User: The target is the sce7726 family protein from Eubacterium.

Target sequence: MLYDKDIREPLFDFLDDIYLTNRIIEEKQMGCSRADVVMVTPLAIYGIEIKSDADTYARLKRQVRDYDNFYDYNYVVVGTSHAYHIQEHVPDYWGIITVEQKKQ

Starting binder: NDEVQKRLKALRKKLKELQEKLAALPESEEDAIIDVKSKIDVVQIRIEALEDIASGKVKPKKPKKANYTVEGGSSDPEHIKEVTIRLN

Here is the predicted structure of the unmutated complex.
């Protein structure tokens, strides 16, 4: 069971390894919604939505519209409970990042 | 470098256009005002980041010791399509 705080640390480490120059802003207001994470690179600005194992899809349709309105690229970051169905809830041009716990 | 300066020039032009649009909006247009203010914020964030990079205030991130492994990926690092981060 991965909660939001369990996802953020490995997510940010991963982003730092891929986007060597980046700036992270958490909980950024965008229109009437709030982005979980915004990342700025020299080339683009990214919206990043986190759907932990504890979250539902209830507000995601509205959030997708706001992310698409404000950012160049968008990612959805999920735990394993959402990994199978998340592509049904975001546009196919969004990136999907799955965070899994190590095998036991 | 020329690419950063080109992006700054375009972003500064966009900022000016958005500020003029905001100033022209009647106060009754509440949703449009929120939308334009949010777009201004996004452009300002991008400008500030690029200015810091151009002035040498931003250092590249250091590689970290991995507490995870990565599966999947994309040939386009600007837009990752699908990856899995496995925690160690």
């Amino acid at each position: 069971m991965l909660y939001d705080k369990d996802i953020r640390e490995p997510l940010f480490d991963f982003l730092d390894d891929i986007y060597l120059t980046n700036r992270i802003i958490e909980e950024k207001q965008m229109g009437c919604s709030r982005a979980d994470v915004v990342m700025v690179t020299p080339l683009a600005i990214y919206g990043i939505e986190i759907k932990s194992d504890a979250d539902t899809y209830a507000r995601l349709k509205r959030q997708v519209r706001d992310y698409d309105n404000f950012y160049d690229y968008n990612y959805v970051v999920v735990g394993t409970s959402h990994a199978y169905h998340i592509q049904e809830h975001v546009p196919d041009y969004w990136g999907i990042i799955t965070v899994e716990q190590k095998k036991q | 470098n020329d690419e950063v300066q080109k992006r700054l020039k375009a972003l500064r032009k966009k900022l000016k256009e958005l500020q003029e649009k905001l100033a022209a909006l009647p106060e009754s247009e509440e949703d449009a005002i929120i939308d334009v203010k949010s777009k201004i914020d996004v452009v300002q964030i991008r400008i500030e980041a690029l200015e810091d990079i151009a002035s040498g205030k931003v250092k590249p991130k250091k590689p970290k010791k991995a507490n995870y492994t990565v599966e999947g990926g994309s040939s386009d690092p600007e837009h990752i399509k699908e990856v899995t981060i496995r925690l160690n």

Model: The structures and binding outcomes here are all computer predictions, not measurements.

User: The first step changes the binder's I to L at position 53, V to T at 83 and I to A at 85. In helix 2, I53 touches target T21 and P42; in strand 2, V83 and I85 cover target F14 and I97 and pair with the target's backbone. Does this leave binding intact?

Model: No, it greatly impairs predicted binding. The binder shifts, L53 loses target P42, and neither T83 nor A85 holds a lasting contact. The strand probably needs larger nonpolar side chains, though the replacements aren't separated. The start remains the working design.

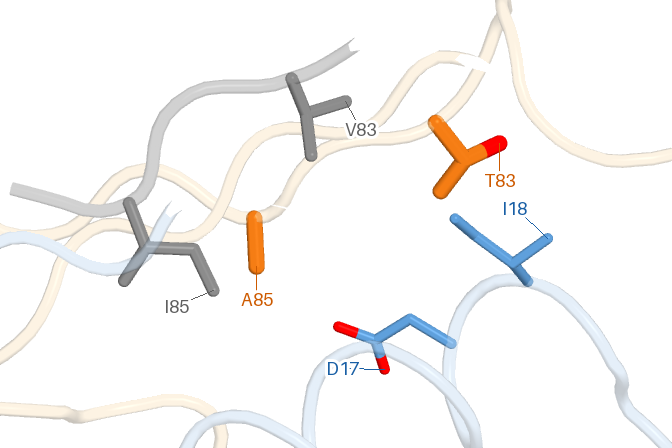
I to A at position 85 and V to T at 83 near target D17 and I18, with the old binder overlaid on the new pose, old side chains gray, new ones orange and target residues blue. These views use one predicted model apiece and draw its polar contacts as dashes; the discussion ignores those that don't recur across predictions.

User: Binder R7, in helix 1, rests against target L43. Is R to I at position 7 a neutral change?

Model: Yes, neutral in the prediction, and it isn't kept. Isoleucine also reaches L43, suggesting that this contact needs no charge.

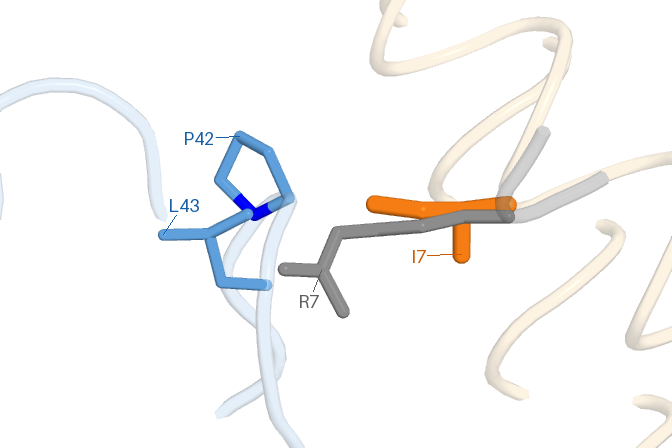
R to I at position 7, with target P42 and L43.

User: The binder's loop residue E78 touches target L43, and its backbone hydrogen-bonds to Y46. In which direction does E to S at position 78 push binding?

Model: Nowhere; predicted binding stays put. Serine gives up L43 but bonds through its backbone to target Y46 and Y19, so the glutamate side chain seems dispensable.

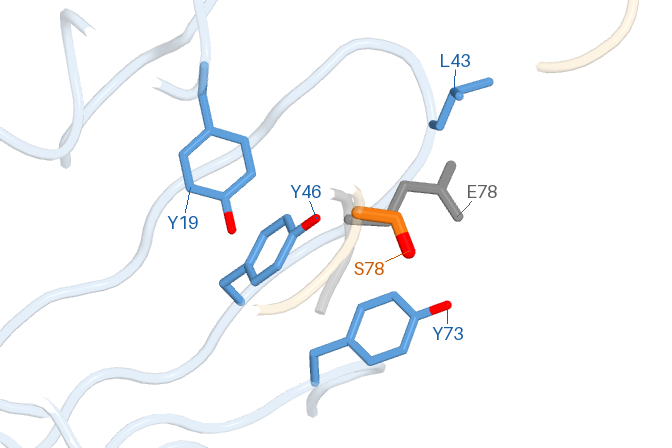
E to S at position 78, with target Y19, L43, Y46 and Y73.

User: Binder V70, in strand 1, meets target F14, while I85 meets F14, I97 and V99. What do V to L at position 70 and I to L at 85 do to affinity?

Model: Nothing meaningful; computed affinity holds steady. Both leucines preserve those contacts, probably because they offer similar nonpolar bulk.

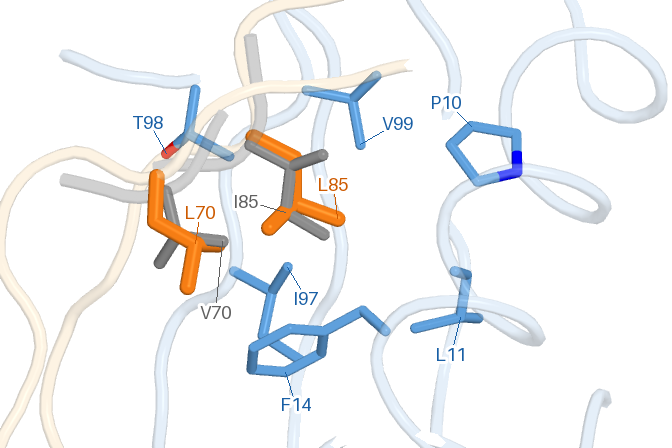
V to L at position 70 and I to L at 85, with target F14, I97 and V99.

User: In the binder's helix 2, K39 hydrogen-bonds to target N69 and leans on F70, and D52 forms a salt bridge with target R23. With K to L at position 39 and D to E at 52, is binding tightened or loosened?

Model: Loosened greatly, by the look of the prediction. E52 keeps the bridge and L39 still meets F70, but binder positions 39 and 35 both lose their bonds to N69, and binder V42 leaves target I45. Losing the N69 bonds is a plausible cause, though the longer glutamate may contribute.

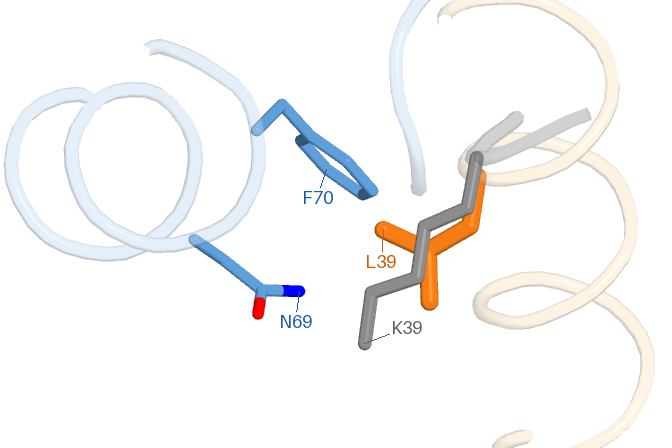
K to L at position 39, with target N69 and F70.

User: This step combines K to F at position 39, P to F at 77 and I to Q at 80. Binder K39 engages target N69 and F70; in the loop, P77's backbone bonds to target Y19, and I80 nestles among target F14, Y19 and Y75. Does binding stay intact?

Model: No, modelled binding is impaired. F39 touches N69 and F70 without a hydrogen bond, and Q80 only grazes target Y75 and G95. F77 reaches target F14, I18, Y75 and I97, which apparently can't offset the losses.

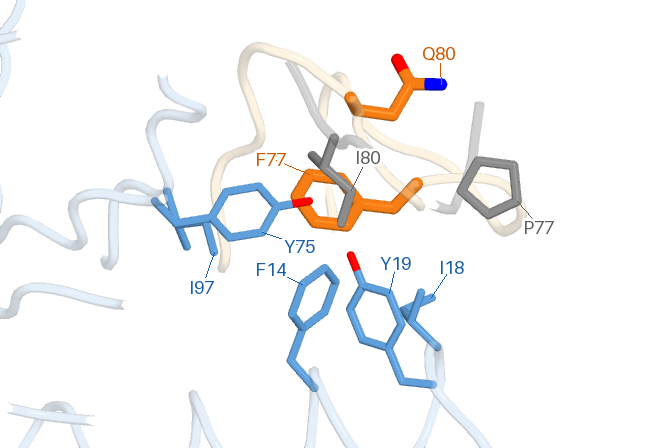
P to F at position 77 and I to Q at 80, with the old binder overlaid on the new pose, near target F14, I18, Y19, Y75 and I97.

User: The binder's loop residue K64 forms salt bridges with target D13 and D16. Is K to Q at position 64 neutral for binding?

Model: Yes, it's predicted to be neutral. Both bridges go, and Q64's backbone bonds to target D17. Perhaps the bridges add little, or the new bond compensates. The working design is still the start.

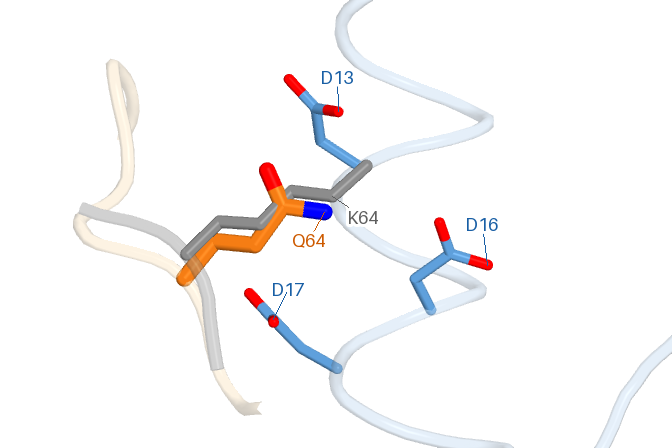
K to Q at position 64, with target D13, D16 and D17.

User: Binder A49, in helix 2, sits against target R23 and V40, while E82, in strand 2, brushes target I96. Which way do A to V at position 49 and E to Q at 82 push binding?

Model: Upward, in the prediction, and both enter the working design. Their partners are unchanged. Valine may fill the space beside R23 and V40 more fully, but removing the charge at 82 could also matter.

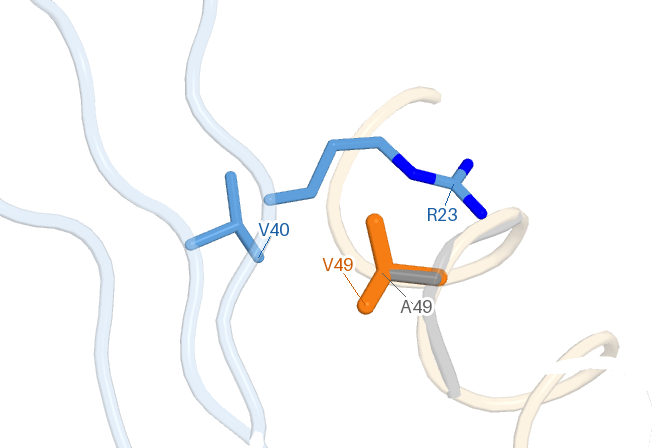
A to V at position 49, with target R23 and V40.

User: In helix 2, binder I34 touches target G31 and C32, and L50 touches target P42; binder I85 covers target F14, I97 and V99. What do I to R at position 34, L to E at 50 and I to V at 85 do to affinity?

Model: They lower predicted affinity. R34 keeps its partners, but E50 scarcely reaches P42, and V85 loses I97 and V99 while retaining F14 and its backbone pairing. Reduced nonpolar contact at either site could be responsible.

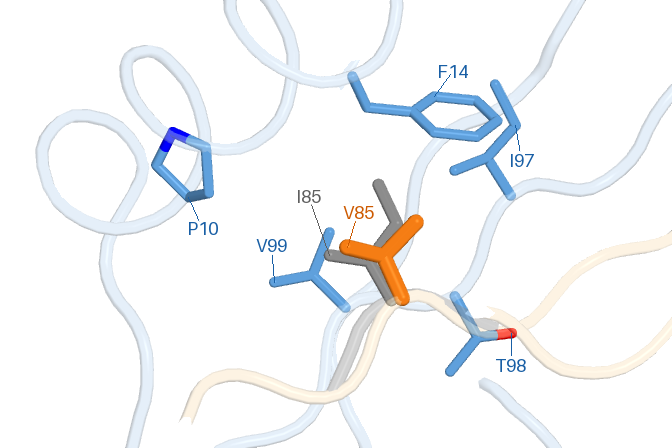
I to V at position 85, with target F14, I97 and V99.

User: Binder I85 again starts against target F14, I97 and V99. With I to L at position 85 alone, is binding tightened or loosened?

Model: Seemingly neither, as modelled. Leucine retains those contacts and the backbone bonds to target T98 and E100. It appears large enough to span a patch that valine and alanine don't cover in their steps.

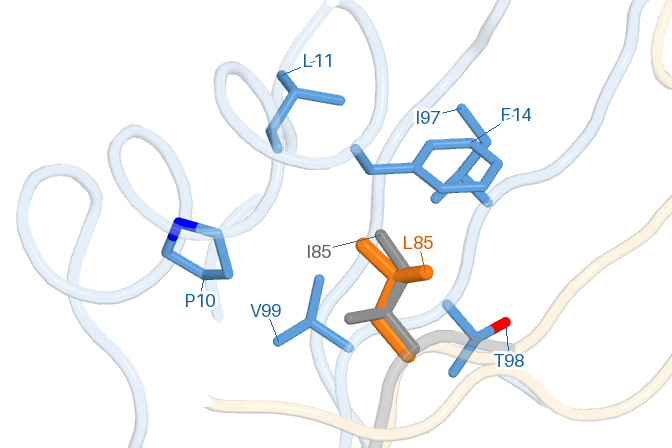
I to L at position 85, with target F14, I97, T98 and V99.

User: Binder D35, in helix 2, hydrogen-bonds to target N69. Does D to N at position 35 leave binding intact?

Model: Yes, predicted binding is essentially untouched. Asparagine also bonds to N69, so the negative charge seems unnecessary.

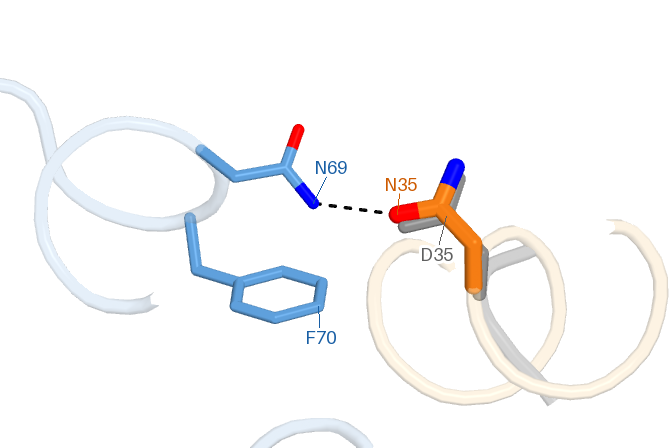
D to N at position 35, with target N69 and F70.

User: Binder K39 bonds to that same N69 and lies against target F70. Is K to H at position 39 a neutral change?

Model: Yes, neutral as computed. Histidine touches both and keeps the hydrogen bond, unlike leucine and phenylalanine. That supports a role for the bond, although those two come with other replacements.

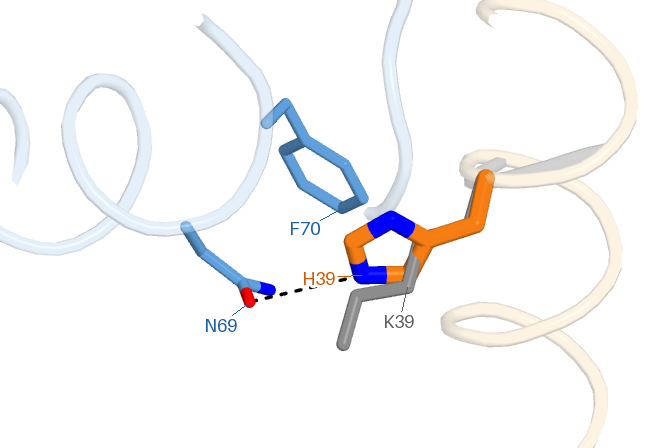
K to H at position 39, with target N69 and F70.

User: Binder E78 still touches target L43 and bonds through its backbone to Y46. In which direction does E to N at position 78 push binding?

Model: Upward, the prediction says, so N78 joins V49 and Q82 in the working design. Its backbone bonds to target Y19 and Y46, as serine's does, but it also lies against target Y73, which may make the difference. Contacts shift elsewhere too: binder A66 takes up target D13 and F14 as binder Y68 and V70 lose contacts there.

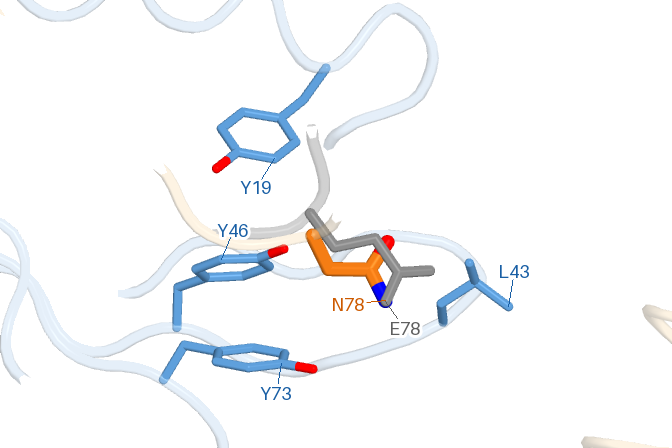
E to N at position 78, with target Y19, L43, Y46 and Y73.

User: In the binder's loops, K61 lies along target D16, L20 and N22, and D76 touches and hydrogen-bonds to target Y73. What do K to V at position 61 and D to I at 76 do to affinity?

Model: They lower the expected affinity. V61 keeps D16 and its backbone bond with L20 but loses N22, while I76 finds no stable partner. Shorter reach at 61 or the missing polar group at 76 could explain it.

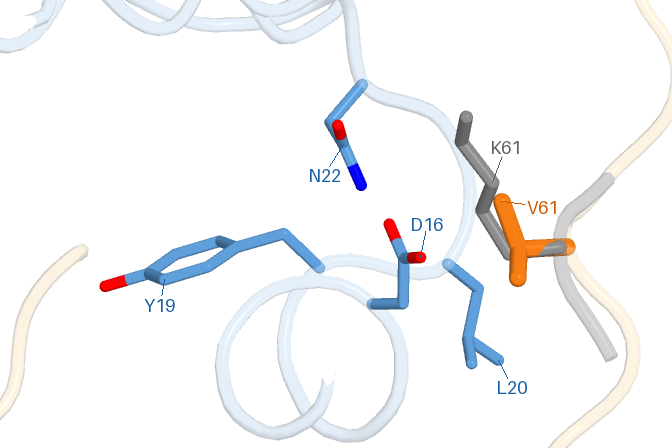
K to V at position 61, with target D16, Y19, L20 and N22.

User: Along the binder's helix 2, I45 touches target I25 and K28, D52 bridges to target R23, and I53 meets target T21 and P42. With I to V at position 45, D to T at 52 and I to L at 53, is binding tightened or loosened?

Model: Loosened, going by the prediction. V45 loses K28 and T52 only skims R23, while L53 keeps both partners. Binder E48 picks up a bridge to R23, apparently without making up for the smaller side chain at 45 or the lost charge at 52.

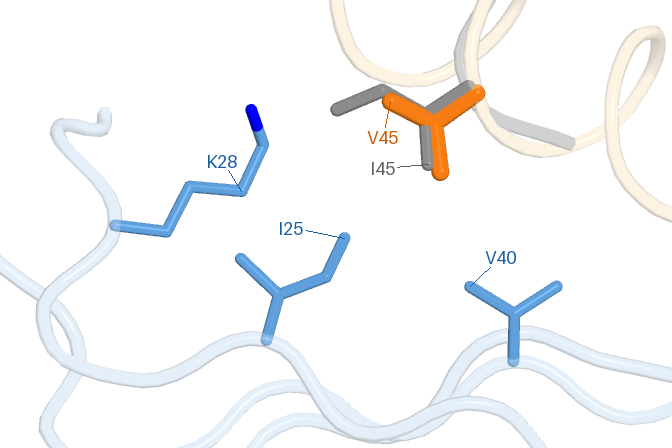
I to V at position 45, with target I25, K28 and V40.

User: Binder I45 rests on target I25 and K28, and binder K61 on target D16, L20 and N22. Do I to T at position 45 and K to Y at 61 leave binding intact?

Model: No, they impair computed binding. T45 hydrogen-bonds to K28 but leaves I25, Y61 makes no lasting contact, and binder D52 loses its bridge to target R23. Threonine may be too polar for I25, and tyrosine may fit poorly where flexible lysine lies.

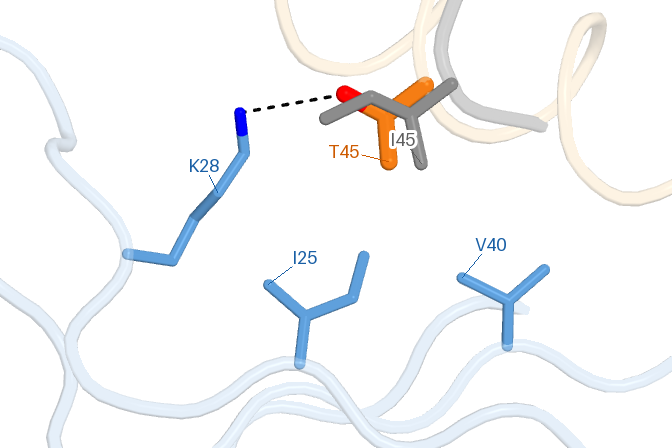
I to T at position 45, with target I25, K28 and V40.

User: In the binder's loops, V58 grazes target T21 and R23, while A66 touches target D13 and F14 and bonds through its backbone to D17. Binder H79 meets target Y73, Y75 and W94 and bonds to the backbone of N74 and G95. Are V to L at position 58, A to T at 66 and H to Q at 79 neutral together?

Model: No, they're predicted to be beneficial, and all enter the working design. L58 settles against T21, and T66 adds a hydrogen bond to D17. Q79 lies against Y73, Y75 and G95 and keeps the N74 bond. Leucine's reach and threonine's hydroxyl plausibly help, but no single replacement can be credited.

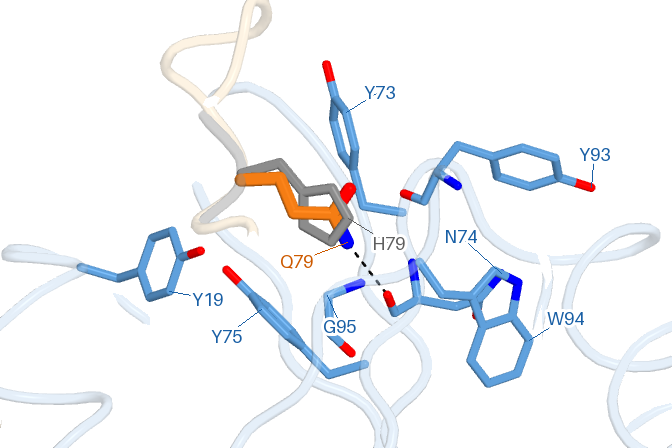
H to Q at position 79, with target Y73, N74, Y75, W94 and G95.

User: Which design is best overall?

Model: The current working design, carrying V49, L58, T66, N78, Q79 and Q82, is predicted to bind far better than the start, with a confidently modelled interface.

Its sequence: NDEVQKRLKALRKKLKELQEKLAALPESEEDAIIDVKSKIDVVQIRIEVLEDIASGKLKPKKPKKTNYTVEGGSSDPNQIKQVTIRLN

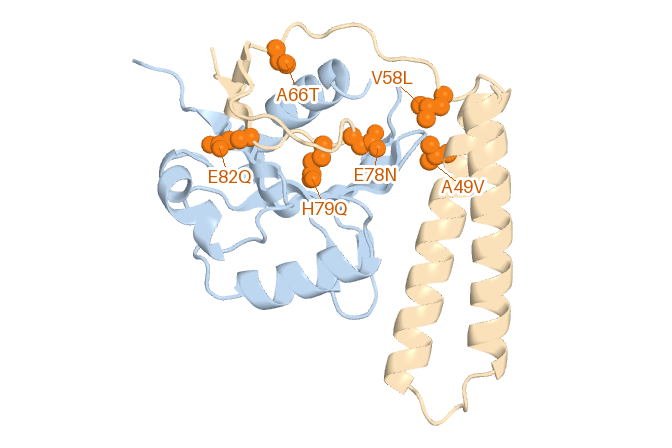
The whole final complex, with the target pale blue, the binder pale orange and side chains that differ from the start as orange spheres.

User: What does this target want from a binder?

Model: The predictions favor a binder strand paired with the backbone of target I96, T98 and E100, with nonpolar side chains over target F14, I97 and V99: valine at 83, and isoleucine or leucine at 85.

On helix 2, they favor nonpolar residues at 45, 49, 50 and 53, facing the surface around target I25, V40 and P42. They also favor aspartate at 52 for target R23, and hydrogen-bonding side chains at 35 and 39 for target N69.

In the binder's loops, the clearest preference is asparagine at 78, beside target Y73. K61, D76 and I80 look worth retaining, and L58, T66 and Q79 are favored as a group. Positions 7, 64 and 70 tolerate the replacements tried.

The predictions disfavor shrinking the nonpolar anchors or making them polar, losing the bonds to target N69, and putting valine or tyrosine at binder position 61. Those cautions all come from combined replacements, so each position's share is uncertain.